# Mutating a nanobody against 6-carboxy-5,6,7,8-tetrahydropterin synthase

The target was 6-carboxy-5,6,7,8-tetrahydropterin synthase from Phycisphaerae.

Target sequence: MPHYELTLLAEFSAAHQLRLPDGSMEPLHGHNWQVEACIEGSGLAVSGWLADFTVLQPQLDAIVAELHDRHLNEHPAFAHINPTTEHVARHIAERLSVGIAHGLRVGWVRVWETRRCAASYHP

Starting nanobody, numbered sequentially along the chain: QVQLVESGGGLVQPGGSLRLSCAASGFIYRLLSMGWYRQAPGKQRELVARFPFDGSTRYADSVKGRFTISGDNAKNTVYLQMNSLKPEDTAVYYCNAHEDVRDDPWDFNVYWGQGTQVTVSS

Every structure and outcome here came from computation, and nothing about binding was measured.

## 1. Positions 106, 108 and 110

In the binder's CDR3 loop, tryptophan 106 went to glutamine, phenylalanine 108 to leucine and valine 110 to isoleucine, and predicted affinity fell steeply. In the starting design, Trp106 lay against target Gln34, Trp112, Thr114 and Arg115. Phe108 covered target Ser13, Ala14, Ala15, Gly30 and His31, while Val110 touched target His29. The two aromatic residues also made backbone-to-backbone hydrogen bonds with a target strand, at Asn32 and Gly30.

The mutant could not be placed reliably. Losing two broad rings probably removed much of the packing around that backbone pairing, and the starting design remained the parent.

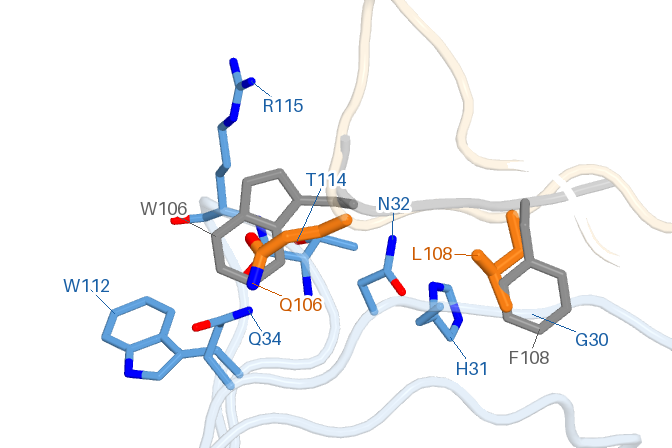
Tryptophan 106 to glutamine and phenylalanine 108 to leucine near target Gly30, Asn32 and Trp112, with old side chains gray, new ones orange and target residues blue. In every panel, a dashed line is a polar contact in that particular model; the text counts only contacts that most of the models share.

## 2. Positions 98, 105 and 107

Changing histidine 98 to tyrosine, proline 105 to threonine and aspartate 107 to threonine, all in CDR3, had a large positive predicted effect. His98 had hydrogen-bonded to target His71, whereas the longer tyrosine reached target Asp69. Thr105 preserved a backbone hydrogen bond to target Asn32. Thr107 kept the hydrogen bond to target His31 and added packing against it, as suits a side chain with both a hydroxyl and a methyl group.

Elsewhere, binder Tyr37 left target His71 for the backbone of Asp69, and binder Ser33 lost its bond to that aspartate. Framework Gln44 gained a hydrogen bond to target Arg70 and contact with Pro76. The benefit may have involved this wider resettling, and no single mutation could be credited. This mutant became the parent.

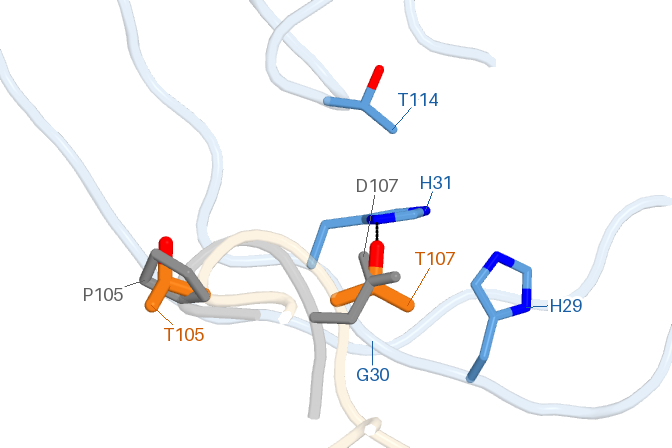
Aspartate 107 to threonine and proline 105 to threonine, with target His29, Gly30, His31 and Thr114.

## 3. Positions 58, 107 and 108

With arginine 58 to histidine, threonine 107 to tyrosine and phenylalanine 108 to tyrosine, predicted affinity dropped far below the parent's. Arg58, in CDR2, had rested against target His68 and formed a salt bridge with Asp69, which a shorter, mostly neutral histidine would struggle to maintain. The tyrosines may also have crowded the strand around target His31, but there was no dependable model of the complex to check.

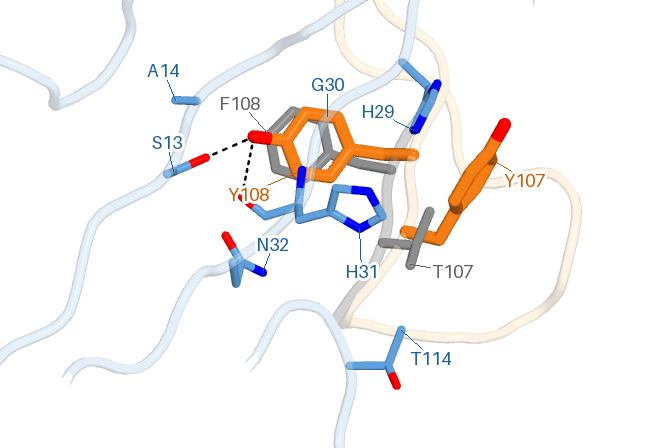
Phenylalanine 108 to tyrosine and threonine 107 to tyrosine, near target Ser13, Gly30 and His31.

## 4. Positions 106 and 108

Tryptophan 106 to histidine, paired with phenylalanine 108 to serine, had a strongly negative predicted effect. No convincing binding mode emerged. Both new residues could in principle make the backbone bonds to target Asn32 and Gly30, which suggested that those bonds needed the support of large side chains.

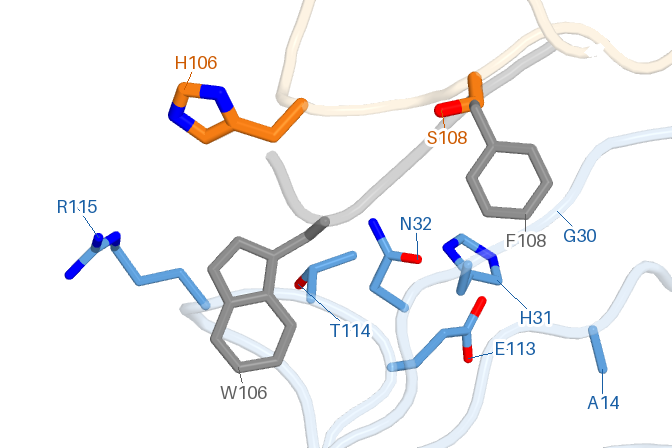
Tryptophan 106 to histidine and phenylalanine 108 to serine, laid onto the parent's pose beside target Gly30, Asn32 and Arg115.

## 5. Positions 105 and 110

Returning threonine 105 to proline while changing valine 110 to isoleucine lowered predicted affinity. Pro105 still made the backbone bond to target Asn32. Val110 had touched target Ala15, Leu28 and His29, but isoleucine, despite its extra carbon, kept only the last two.

Binder Gln44 lost its contacts with target Arg70 and Pro76, and binder Tyr37 lost its bond to the Asp69 backbone. New contacts from binder Ser33, Arg50 and Arg58 apparently did not compensate. Small changes in CDR3 seemed able to shift how the framework sat.

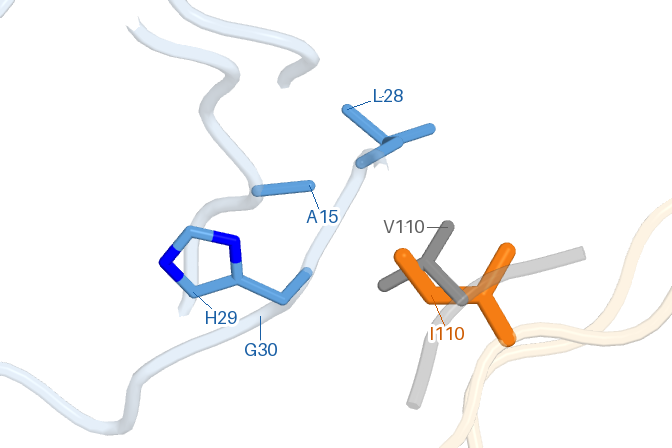
Valine 110 to isoleucine, with target Ala15, Leu28, His29 and Gly30.

## 6. Positions 105 and 108

This mutant carried threonine 105 to serine and phenylalanine 108 to leucine, and its predicted affinity fell sharply. Ser105 retained the backbone bond to target Asn32. Leu108 occupied roughly the ring's site, but lost the contact with Asn32 and the backbone bond to target Gly30.

The same Tyr37 and Gln44 contacts disappeared from the binder's framework again, while others formed around target His68 and Asp69. A branched leucine was probably a poor substitute for a flat ring against these strands.

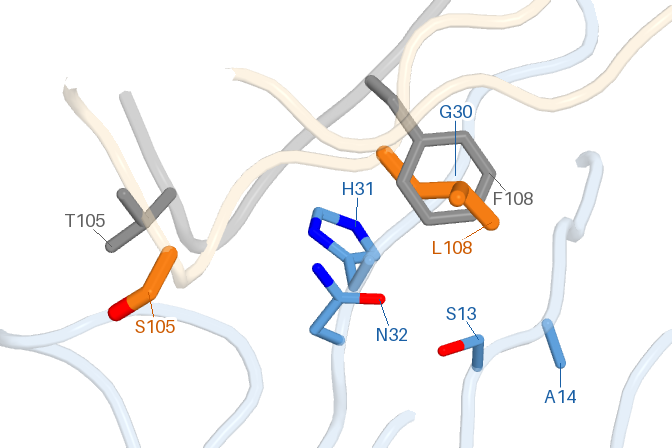
Phenylalanine 108 to leucine and threonine 105 to serine, beside target Ser13, Gly30 and Asn32.

## 7. Positions 50 and 108

For arginine 50 to serine with phenylalanine 108 to valine, the predicted effect was large and negative. Arg50, in CDR2, had supplied a second salt bridge to target Asp69. Serine lacks the charge for this, and valine was probably too short to span target Ser13 and Asn32 as the ring had. The mutant's position on the target was left uncertain.

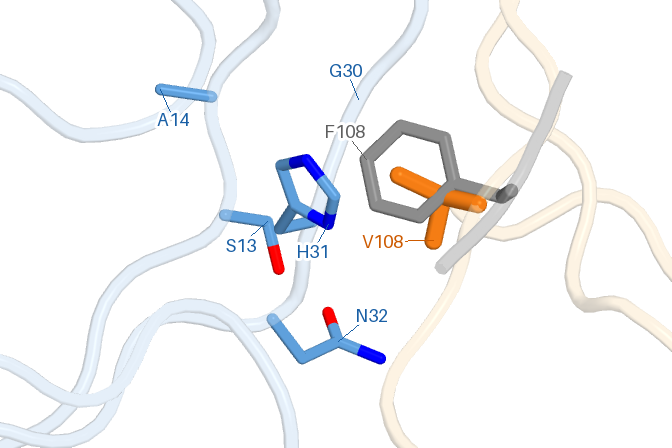
Phenylalanine 108 to valine, with target Ser13, Ala14, Gly30, His31 and Asn32.

## 8. Positions 58 and 107

Mutating arginine 58 to tyrosine and threonine 107 to leucine brought a steep fall in predicted affinity. The first removed a positive charge beside target Asp69, and the second removed the hydroxyl available to target His31. No reliable complex was obtained even with binder Trp106 and Phe108 intact, so those rings appeared insufficient on their own.

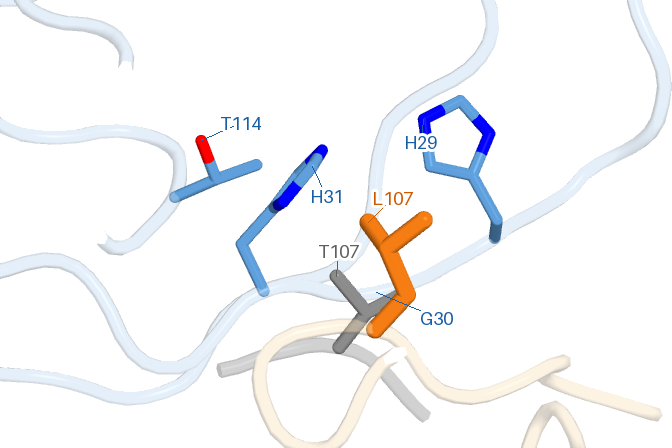
Threonine 107 to leucine, near target His29, His31 and Thr114.

## 9. Positions 50, 98 and 107

Arginine 50 to glutamine, tyrosine 98 to glutamine and threonine 107 to serine together had a strongly negative predicted effect. In the parent, the first two residues engaged target Asp69 and the third leaned on target His31. All three replacements could still form hydrogen bonds, yet the mutant found no well-defined placement. Charge, reach and shape probably mattered beyond polarity.

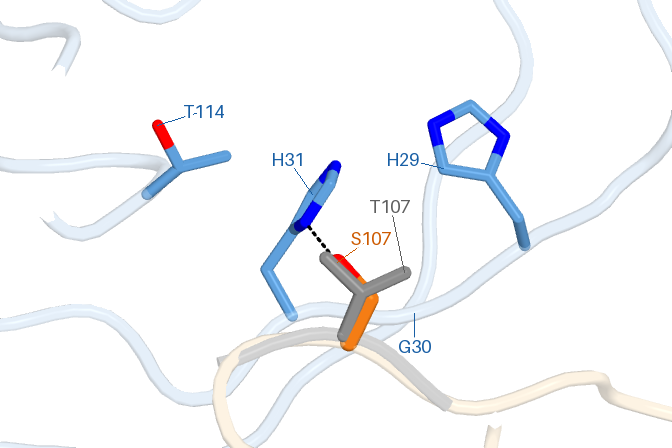
Threonine 107 to serine, with target His29, Gly30 and His31.

## 10. Positions 58 and 106

After arginine 58 to lysine and tryptophan 106 to tyrosine, predicted affinity was much lower. Lys58 kept the salt bridge to target Asp69 but no longer packed against it or His68. Tyr106 kept the backbone bond and most of its neighbours, but lost target Trp112. With charge and aromatic character both conserved, the result pointed to the broader surface of the guanidinium group, the indole or both.

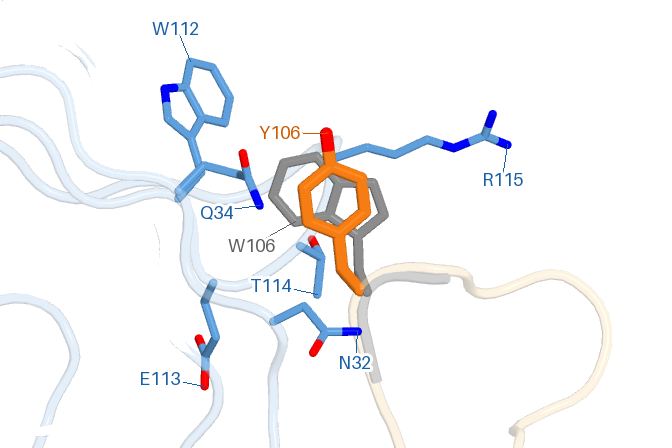
Tryptophan 106 to tyrosine, among target Gln34, Trp112, Thr114 and Arg115.

## 11. Positions 50 and 108

Arginine 50 to asparagine came with phenylalanine 108 to serine, and predicted affinity fell heavily. The mutant had no trustworthy docked structure. Neutral asparagine could not replace the salt bridge to target Asp69, and serine offered little surface to target Gly30 and His31, so two separate patches were probably weakened at once.

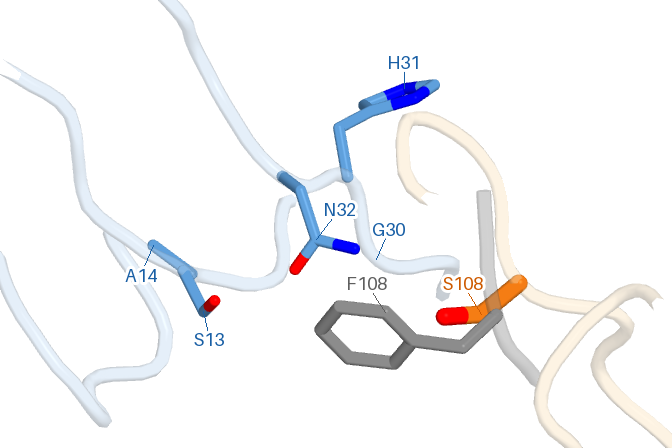
Phenylalanine 108 to serine, beside target Ser13, Gly30 and His31.

## 12. Positions 98 and 108

The predicted effect of tyrosine 98 to serine with phenylalanine 108 to leucine was strongly negative. The new contacts could not be assigned with confidence. Serine was probably too short to reach target Asp69 as tyrosine had, although the ring lost from beside target Gly30 and His31 could also have accounted for the fall.

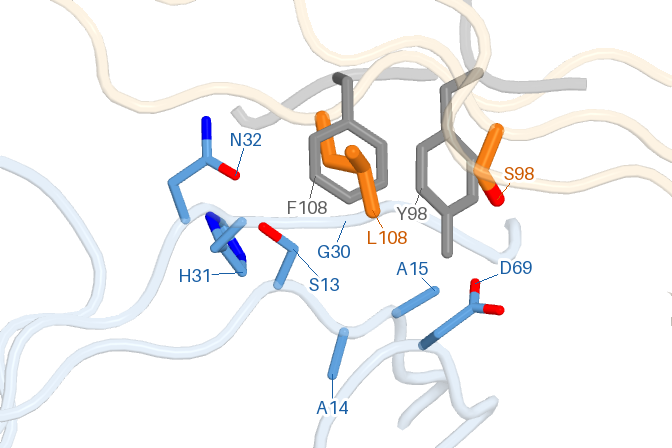
Phenylalanine 108 to leucine and tyrosine 98 to serine, with target Ser13, Gly30, His31 and Asp69.

## 13. Positions 54 and 100

With aspartate 54 to serine in CDR2 and aspartate 100 to glutamate in CDR3, predicted affinity rose. Neither position touched the target consistently, before or after, and the only contact change was that binder Arg45 stopped packing against target Glu74. The contacts therefore did not explain the gain. Both mutations were carried into the new parent.

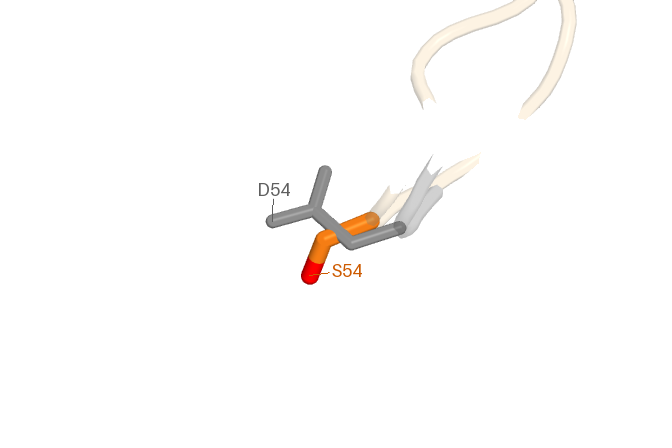
Aspartate 54 to serine, with no target residue near enough to be drawn.

## 14. Positions 50, 58 and 110

Combining arginine 50 to alanine, arginine 58 to glutamine and valine 110 to tryptophan sent predicted affinity far below the new parent's. Both positive charges paired with target Asp69 were gone, and an indole may have been too bulky for valine's place against target Ala15, Leu28 and His29. The modelled complex was too uncertain to distinguish these explanations.

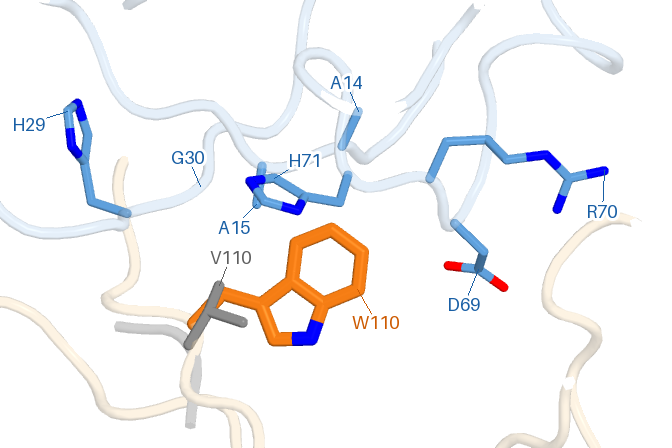
Valine 110 to tryptophan, with target Ala15, His29, Asp69 and His71.

## 15. Positions 108 and 110

Phenylalanine 108 to leucine, here with valine 110 to tyrosine, had a large negative predicted effect. Leu108 retained the ring's partners, including the backbone bond to target Gly30. Tyr110 kept target Ala15 but exchanged Leu28 and His29 for Gly30.

Binder Tyr37 returned to target His71, binder Ser33 regained target Asp69, and binder Gln44 lost target Arg70 and Pro76. This resembled the starting arrangement, suggesting that the altered loop had moved the framework. The parent was retained.

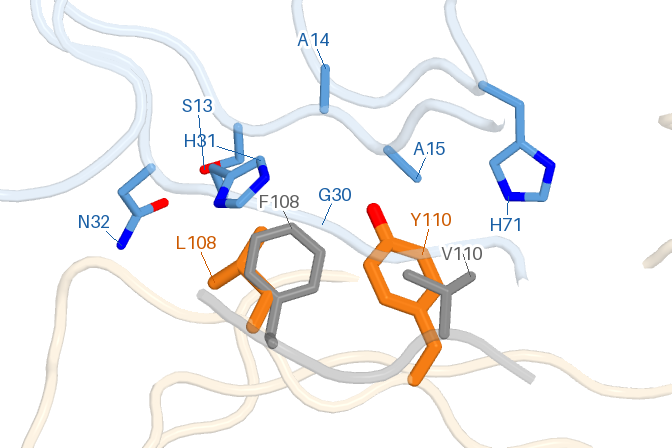
Phenylalanine 108 to leucine and valine 110 to tyrosine, near target Ala15, Gly30, His31 and His71.

## The resulting design and what the target wants

The best design was mutant 13, which differed from the start by Ser54, Tyr98, Glu100, Thr105 and Thr107. Its predicted affinity was far higher than the starting design's, though its interface was modelled with only moderate confidence.

Final sequence: QVQLVESGGGLVQPGGSLRLSCAASGFIYRLLSMGWYRQAPGKQRELVARFPFSGSTRYADSVKGRFTISGDNAKNTVYLQMNSLKPEDTAVYYCNAYEEVRDDTWTFNVYWGQGTQVTVSS

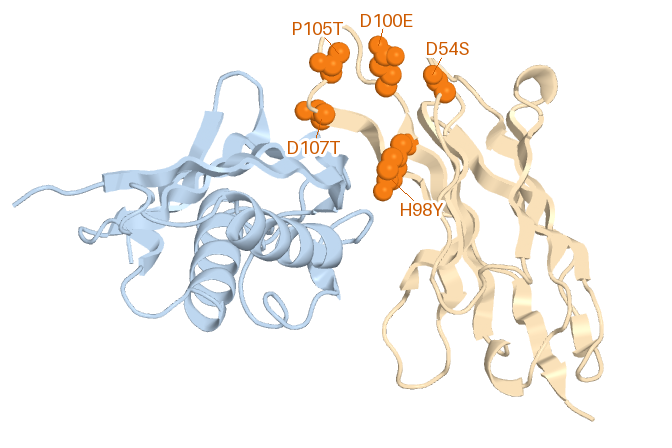
The whole final complex, with the target pale blue, the binder pale orange and side chains that differ from the start as orange spheres.

Because mutations always came in groups, preferences at single positions were inferences. Along the target strand from His29 to Gln34, the predictions favored a CDR3 with backbone pairing supported by two large aromatics, Trp106 and Phe108. Around them they favored compact, branched residues: threonine at 105 and 107, and valine at 110.

At target Asp69, they favored long, positive side chains at binder positions 50 and 58, both arginine, and a far-reaching hydrogen-bond donor in Tyr98. The better designs also brought binder Tyr37 to the Asp69 backbone and binder Gln44 to target Arg70 and Pro76, and the final one had a salt bridge from binder Arg45 to target Glu74.

The predictions disfavored combinations that replaced either aromatic anchor or either CDR2 arginine, even conservatively, shortened Tyr98, or added bulk at 107 or 110.